Scientist: How does the starting design, an 87-residue minibinder, sit on this DUF6318 domain-containing protein from Knoellia?

Target: MRVPDAAKAHTEAGAIEFAKFVVNQADLAYVNVDDSVIKTLSGPSCEGCDVTIKGVADQKAAGERQVAPSLTILATNVLPSQNPDAYDVQVQVRSEKVDIVDTKGKTVNSTQAGKGVYRVATRWDGKQWTVADMGVE

Starting binder: PGKPKQRVKVRPFQFVPSPSPDLSFSVWFKDGKVIVTVTHGDEEVTKTFDIDNTEPVTITLESGITVIITKEGNFYEFEIYDDNDDD

Predicted starting complex, target first:
């Protein structure tokens, strides 16, 4: 239900759309203070997923939240692959500076304005795309 | 000089902002380690350290860039130094 139909296709284009969805959902996990979508998308042994999940949990325990989404996707690039079940997708983004606030609404940190590249290693598990790993480039 | 210290705190799966367009950072987590690559122009330096490491990690580039990474709770703090006249 939450995964866009375009990201469900067992194709290179589907993997690209899945990677874009993952990047946006990781940003939203900090906004919603909710790791459930990333947990659902995580494949086995995704260490990038695990540290993100812990980051969201730690933010929750601190009573902190990101007040709005920070990312706009600018472009994607898929690394060459001979395996139709595994694509590494680079997702180029622009980030806005967005406040991270405590329980009193006081700004205690922020995201950073700028441009960056995320990488999502997608893997087809026989039924759907999952995140095999993810990181920042 | 036009090379001020920059200090940023980043959460997991958040990019590390750079003070210049030719300086970039890659951050990965693998086998219980953090893998950080600093790229400045044609120069690239990679440092690997334990995810639980509590000591500052220093990455020094020949171009005069120094990056100090410190774990603060659930954040990594990046301090970026650029020595304008160190050739």
């Amino acid at each position: 239900m939450r995964v866009p139909d375009a990201a469900k296709a067992h194709t290179e284009a589907g993997a690209i759309e899945f990677a874009k969805f993952v990047v946006n959902q990781a940003d939203l996990a900090y906004v919603n203070v909710d790791d459930s979508v990333i947990k659902t998308l995580s494949g086995p042994s995704c260490e990038g997923c695990d540290v993100t999940i812990k980051g969201v949990a730690d933010q929750k325990a601190a009573g902190e939240r990101q007040v709005a989404p920070s990312l706009t996707i600018l472009a994607t690039n898929v690394l060459p692959s001979q395996n139709p079940d595994a694509y590494d997708v680079q997702v180029q983004v622009r980030s806005e500076k967005v406040d991270i606030v405590d329980t009193k609404g006081k700004t205690v940190n922020s995201t950073q304005a700028g441009k960056g590249v995320y990488r999502v290693a997608t893997r087809w598990d026989g039924k759907q795309w999952t995140v095999a790993d993810m990181g920042v480039e | 000089p036009g090379k001020p210290k920059q200090r940023v705190k980043v959460r997991p799966f958040q990019f590390v902002p750079s003070p210049s367009p030719d300086l970039s950072f890659s951050v990965w987590f693998k086998d219980g380690k953090v893998i950080v690559t600093v790229t400045h122009g044609d120069e690239e330096v990679t440092k690997t350290f334990d995810i639980d490491n509590t000591e500052p990690v220093t990455i020094t580039l020949e171009s005069g860039i120094t990056v100090i990474i410190t774990k603060e709770g659930n954040f990594y703090e990046f301090e970026i130094y650029d020595d304008n006249d160190d050739d």

Colleague: All the structures and outcomes here are computed, not measured. The binder's second strand pairs with the target's strand at Val136. The loop before it lays binder Arg11 against target Tyr30, Phe13 near target Tyr118 and Met134, and Phe15 along target Gly114 to Gly116. Each round edits the current lead, and only improvements carry forward.

Scientist: Binder Lys30 grazes target Glu47 and Asp133. Phenylalanine in place of Lys30: keep or toss, binding-wise?

Colleague: Toss; predicted binding worsens. Phe30 makes a backbone hydrogen bond to Glu47. Removing a positive charge near two acidic residues may be the cost.

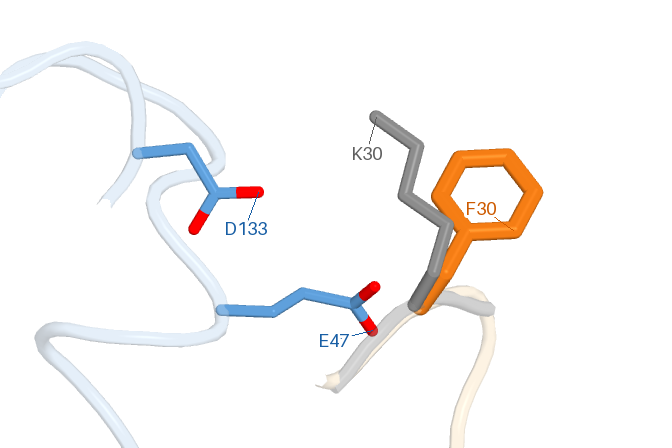
Phenylalanine in place of Lys30 near Glu47 and Asp133, with the old side chain gray, the new one orange and target residues blue. Throughout, dashed lines are the polar contacts of just the one model drawn; the text counts only contacts that most of the models share.

Scientist: Binder Trp28 lies against target Arg119, Asp133, Met134 and Gly135. In which direction does asparagine in place of Trp28 push binding?

Colleague: Downward, in the prediction. Asn28 hydrogen-bonds to Arg119, which probably cannot repay the loss of a broad aromatic surface.

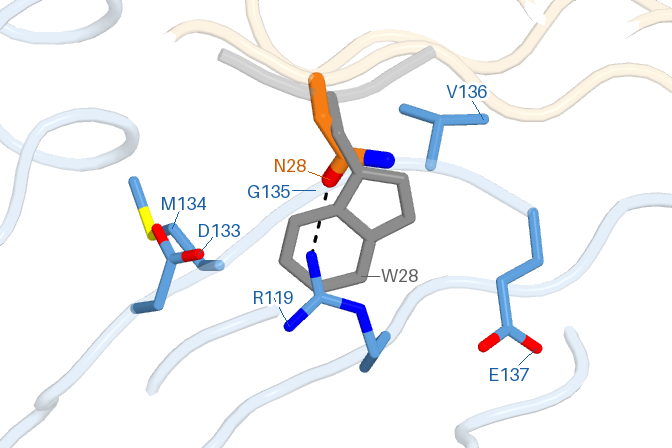
Asparagine in place of Trp28, with target Arg119 and Asp133 through Glu137.

Scientist: Binder Val16 brushes target Val136, and binder Phe29 rests on target Val51. What happens with isoleucine in place of Val16 and proline in place of Phe29?

Colleague: Modelled binding gets weaker. Ile16 makes no lasting contact, while Pro29 touches Glu47, Gly48 and Val51. Proline may disturb the strand, but neither edit is isolated.

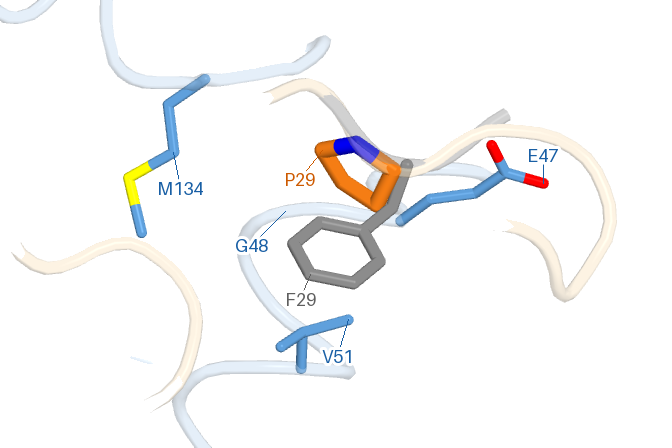
Proline in place of Phe29, with target Glu47, Gly48, Val51 and Met134.

Scientist: Binder Lys9 only just reaches target Asn109. What's the binding outcome of glutamate in place of Lys9?

Colleague: A large predicted reduction. Glu9 hydrogen-bonds to Asn109, and binder Pro12 leaves target Gly55. Those small changes don't explain so large a drop.

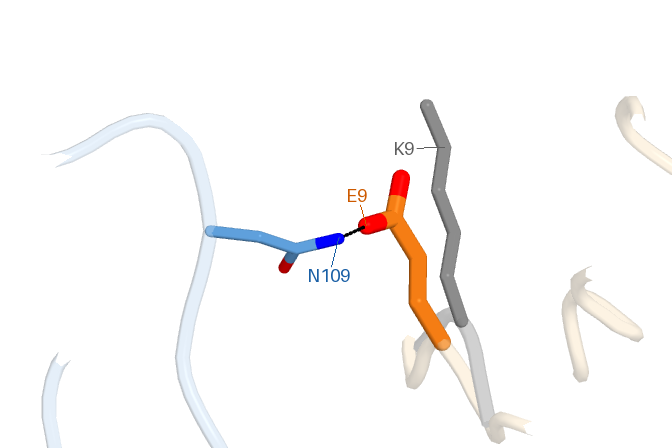
Glutamate in place of Lys9, beside target Asn109.

Scientist: Binder Gln14 skims target Tyr30, Thr111, Tyr118 and Val136. Can I order threonine in place of Gln14 without worrying about losing binding?

Colleague: No, binding is expected to drop. Thr14 hydrogen-bonds to Tyr118, but binder Pro12 loses its backbone bond to Tyr30. The branched side chain may reshape the loop.

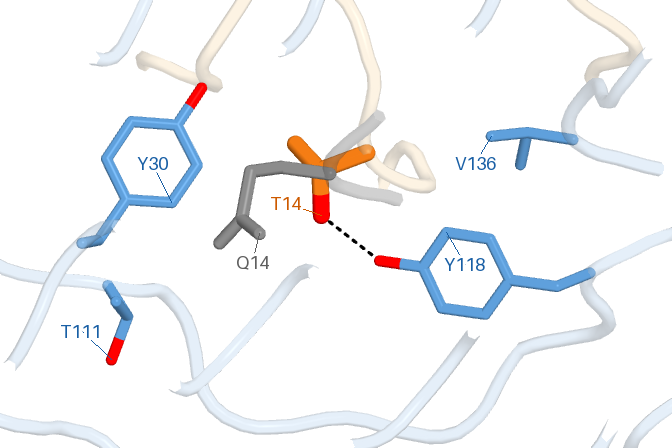
Threonine in place of Gln14, with target Tyr30, Thr111, Tyr118 and Val136.

Scientist: Binder Phe15 covers target Ser95 and Gly114 to Gly116, with a backbone bond to Tyr118. Binder Asp31 sits by target Glu47, bonded through its backbone. Isoleucine in place of Phe15 and asparagine in place of Asp31: keep or toss?

Colleague: Keep; predicted binding improves, making this the current lead. Ile15 nestles against Val93, Gly116 and Tyr118. Asn31 retains the backbone bond without the like-charge repulsion, and binder Lys30 gains a salt bridge to target Asp133. Either edit could be responsible.

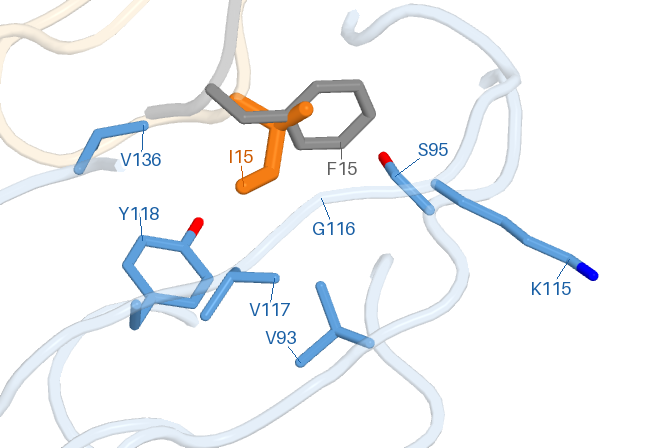
Isoleucine in place of Phe15, with target Val93, Ser95, Gly116 and Tyr118.

Scientist: Binder Gly2 has no stable contact, while Phe13 meets target Ala26, Thr52, Tyr118, Met134 and Gly135. Which way do arginine in place of Gly2 and leucine in place of Phe13 push binding?

Colleague: Upward, by the prediction, so both join the current lead. Arg2 stays clear of the target. Leu13 touches Gly48, Val51 and Met134 to Val136, keeping a backbone bond to Tyr118. Leucine may fit this hydrophobic patch better, though it isn't tested alone.

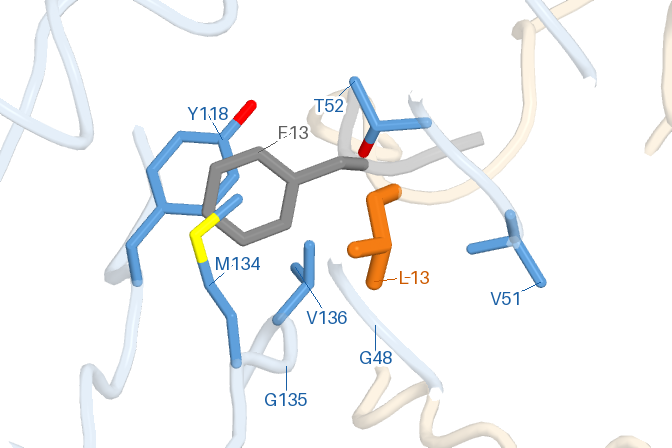
Leucine in place of Phe13, with target Gly48, Val51, Tyr118 and Met134.

Scientist: Binder Lys30 now has that salt bridge to Asp133. What happens if we go with alanine in place of Lys30?

Colleague: Computed binding weakens. Ala30 offers only a backbone bond to target Glu47, so the missing charge pair plausibly matters in this lead.

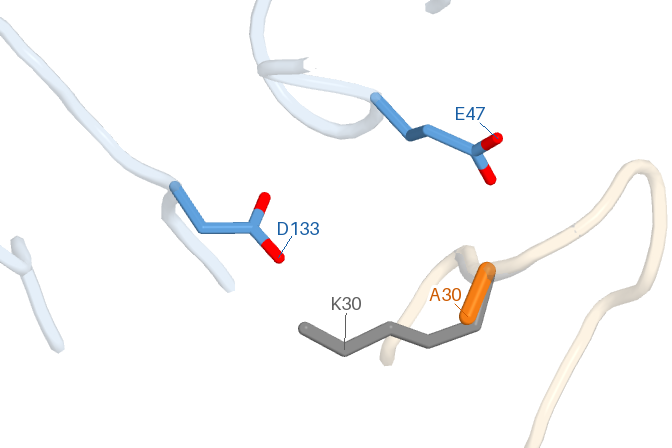
Alanine in place of Lys30, with target Glu47 and Asp133.

Scientist: Binder Arg11 leans on target Tyr30 and hydrogen-bonds to Gln59 and Gln66. Binder Phe25 grazes target Val136 and Glu137. What's the outcome of histidine in place of Arg11 and arginine in place of Phe25?

Colleague: A reduction in predicted binding. His11 keeps Tyr30 but loses both glutamines, probably for lack of reach. Arg25 remains peripheral, and binder Ser26 loses its bond to Val136. Either edit may contribute.

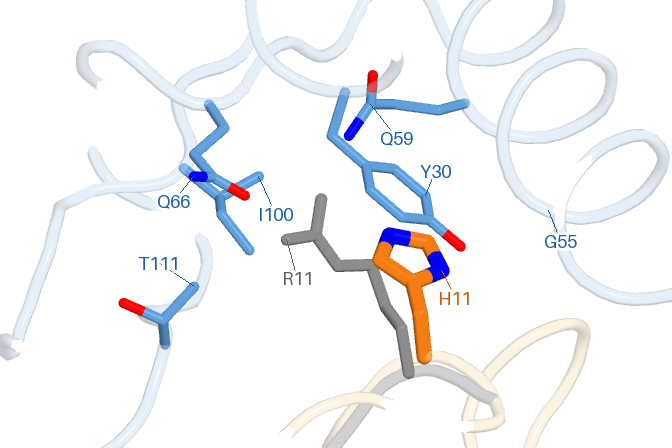
Histidine in place of Arg11, with target Tyr30, Gln59 and Gln66.

Scientist: Binder Val10 brushes target Gln112, and binder Phe75 rests on target Ile100 and Asn109. Can I safely order threonine in place of Val10 and asparagine in place of Phe75?

Colleague: No, modelled binding drops. Thr10 has no persistent contact, and Asn75 hardly reaches Asn109. Uncovering hydrophobic Ile100 is a plausible cause, but the edits aren't separated.

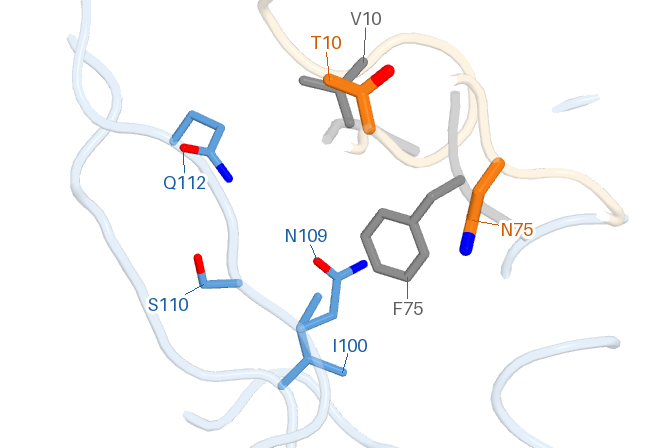
Threonine in place of Val10 and asparagine in place of Phe75, with target Ile100, Asn109 and Gln112.

Scientist: Binder Ile15 touches target Val93, Gly116 and Tyr118. Proline in place of Ile15: keep or toss?

Colleague: Either. Predicted binding is about the same, so Ile15 stays. Pro15 holds Gly116 and Tyr118 and trades Val93 for Val136, perhaps an even exchange of nonpolar contact.

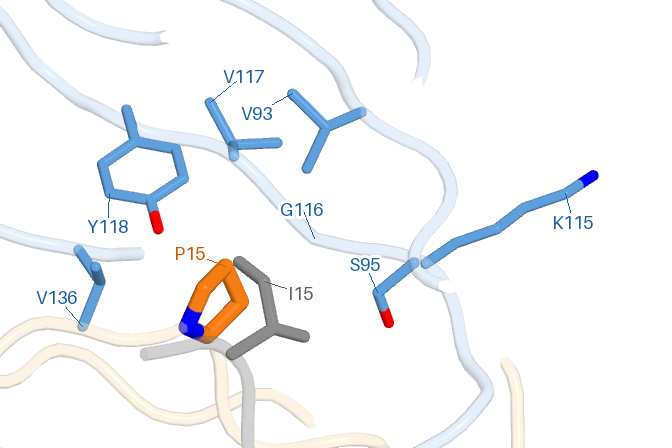
Proline in place of Ile15, with target Val93, Gly116, Tyr118 and Val136.

Scientist: Binder Lys9 and Gly32 make backbone bonds to target Gln112 and Glu47, respectively. In which direction do threonine in place of Lys9 and tyrosine in place of Gly32 push binding?

Colleague: Downward, as modelled. Thr9 keeps its bond, while Tyr32 loses its own. The loop may need glycine's flexibility, though losing Lys9 could also matter, as the glutamate round suggests.

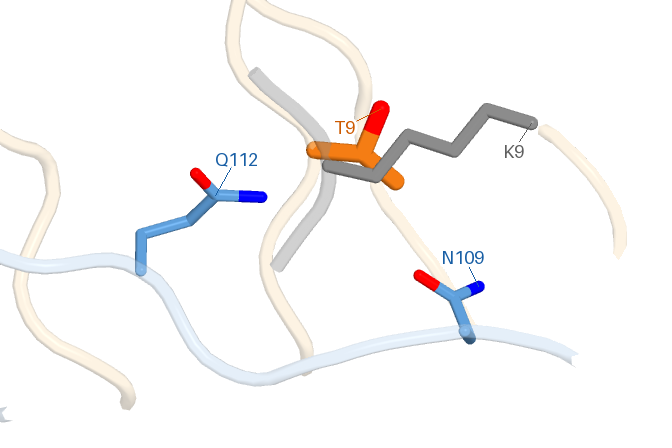
Threonine in place of Lys9, with target Asn109 and Gln112.

Scientist: Binder Phe29 still sits on target Val51. What happens with alanine in place of Phe29?

Colleague: Predicted binding improves, and this becomes the current lead. Ala29 touches Glu47 instead. Binder Val10 gains contact with target Gln112, while Ile15 reaches target Val117 and takes over the Tyr118 backbone bond from Leu13. Removing bulk may let the binder settle differently.

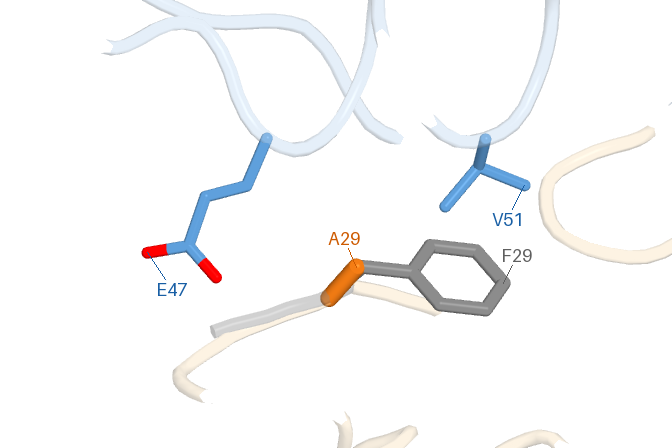
Alanine in place of Phe29, with target Glu47 and Val51.

Scientist: Binder Trp28 still spans target Arg119 and Asp133 to Gly135. What's the outcome of aspartate in place of Trp28?

Colleague: A large reduction in computed binding, although Asp28 forms a salt bridge with Arg119 and touches Val136. As with asparagine, a small polar group apparently cannot replace the ring's coverage.

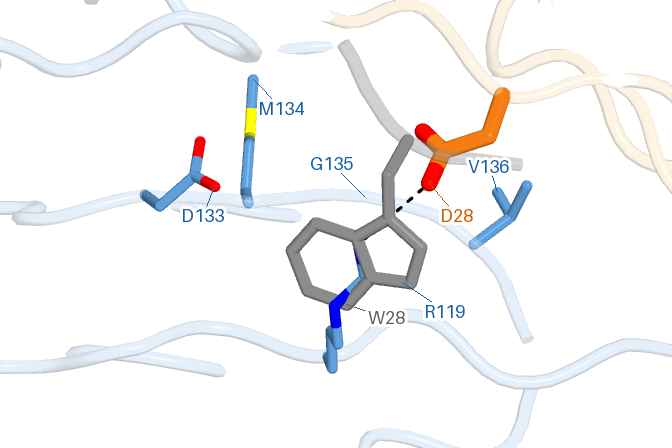
Aspartate in place of Trp28, with target Arg119 and Asp133 through Val136.

Scientist: Binder Ile15 contacts target Val93 and Gly116 to Tyr118. Binder Ser26 hydrogen-bonds to target Val136's backbone and touches Glu137. Can I order glutamate in place of Ile15 and isoleucine in place of Ser26 without losing binding?

Colleague: No, binding is predicted to fall sharply. Glu15 leaves Val93 and Tyr118, hydrogen-bonding to Ser95 and Lys115's backbone. Ile26 keeps Glu137 but has no hydroxyl for Val136. Both losses could matter.

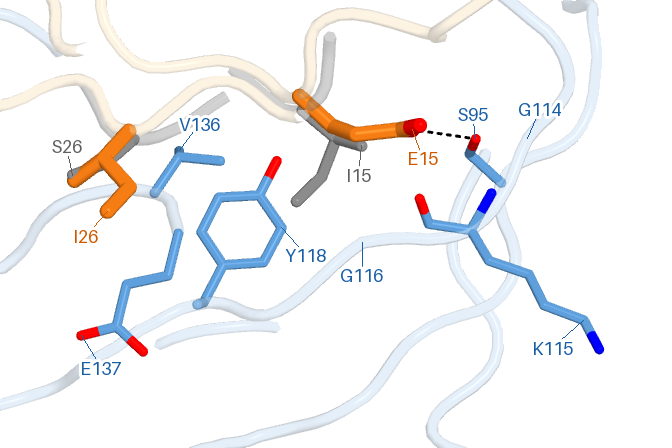
Glutamate in place of Ile15 and isoleucine in place of Ser26, with target Ser95, Lys115, Tyr118, Val136 and Glu137.

Scientist: Binder Pro17 lies along target Gln112 to Gly114, and binder Ala29 touches target Glu47. Glycine in place of Pro17 and glutamine in place of Ala29: keep or toss?

Colleague: Toss; modelled binding is far worse. Gly17 scarcely touches that stretch, Gln29 moves onto Val51, and binder Ile15 loses its Tyr118 backbone bond. A looser loop, restored bulk or both may be responsible.

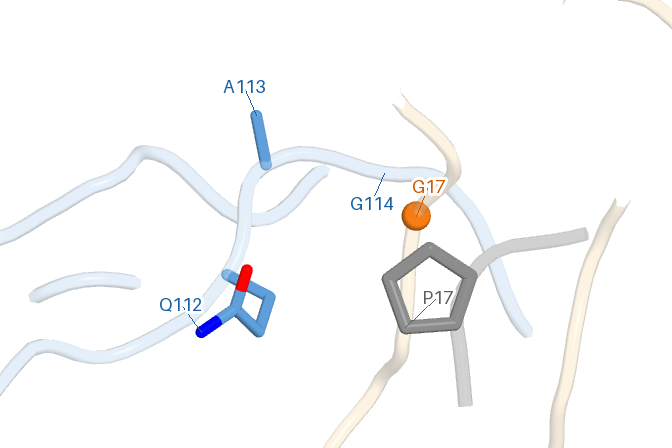
Glycine in place of Pro17, with target Gln112, Ala113 and Gly114.

Scientist: Binder Asn31 makes a backbone bond to target Glu47. Which way does leucine in place of Asn31 push binding?

Colleague: Nowhere much; the prediction stays put, and Asn31 remains. Leu31 makes the same bond, which presumably needs no particular side chain.

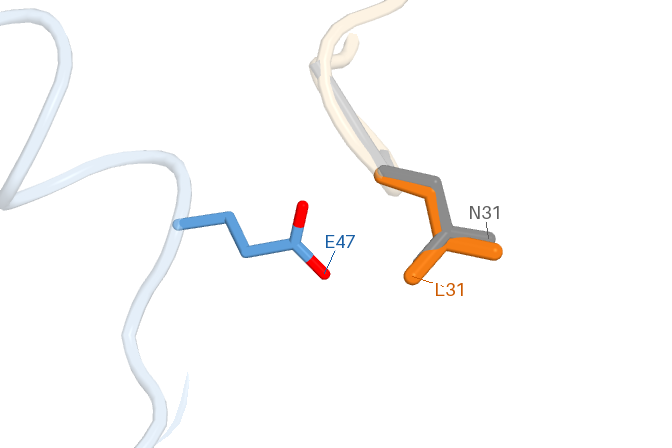
Leucine in place of Asn31, beside target Glu47.

Scientist: Binder Val27 touches target Val136 and pairs with its backbone, while binder Lys30 now only grazes target Glu47. What happens with leucine in place of both Val27 and Lys30?

Colleague: Nothing really; predicted binding is roughly unchanged, so the current lead stands. Both leucines preserve those contacts. Lys30 has no salt bridge in this lead, which may make it easier to replace.

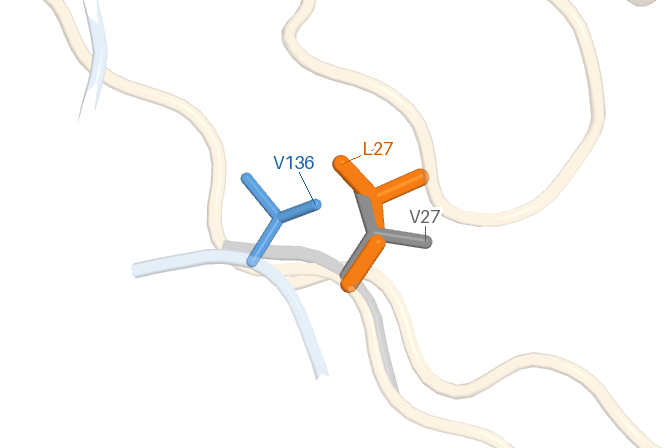
Leucine in place of Val27, beside target Val136.

Scientist: Binder Ile15 still meets target Val93 and Gly116 to Tyr118. What's the outcome of valine in place of Ile15?

Colleague: A predicted reduction. Val15 keeps Gly116 and Tyr118 but loses Val93 and Val117, and binder Val27 loses side-chain contact with target Val136. Proline also gives up Val93 yet gains Val136, so uncompensated loss of packing may be the problem.

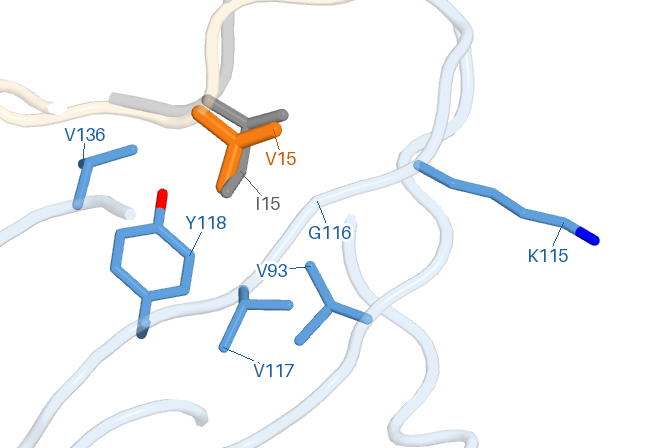
Valine in place of Ile15, with target Val93, Gly116, Val117 and Tyr118.

Scientist: Which design comes out best overall?

Colleague: The lead from the Ala29 round, which also carries Arg2, Leu13, Ile15 and Asn31. Its predicted binding is far better than the start's, and its interface is modelled with confidence.

Final binder: PRKPKQRVKVRPLQIVPSPSPDLSFSVWAKNGKVIVTVTHGDEEVTKTFDIDNTEPVTITLESGITVIITKEGNFYEFEIYDDNDDD

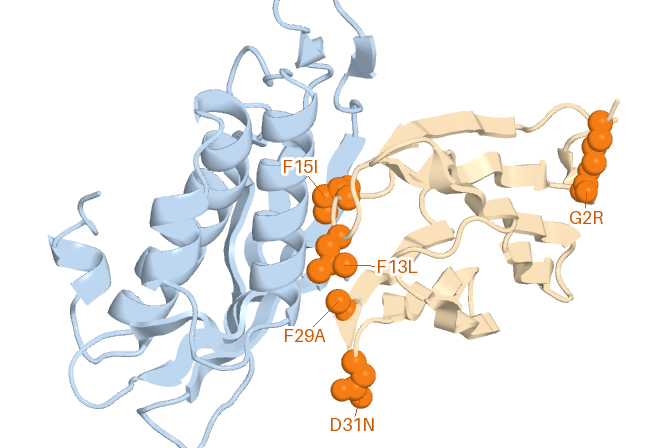
The final complex, with the target pale blue, the binder pale orange and side chains that differ from the start as orange spheres.

Scientist: So what does this target want from a binder?

Colleague: The predictions favor a strand paired with target Val136, with binder Trp28's broad ring covering target Arg119 and Asp133 to Gly135, and a small alanine at binder position 29. In the loop, they favor nonpolar side chains: Leu13 against target Val51, and isoleucine or proline at binder position 15 against target Tyr118.

Paired edits suggest, less firmly, keeping the binder's long Arg11, Ser26's hydroxyl, rigid Pro17, flexible Gly32 and aromatic Phe75. Binder position 31 works through its backbone and accepts asparagine or leucine, while Lys30 seems most useful when it reaches target Asp133.

The predictions argue against small polar residues at binder position 28, glutamate at 9, threonine at 14 and valine at 15. Above all, they discourage giving up broad packing for a single hydrogen bond or salt bridge.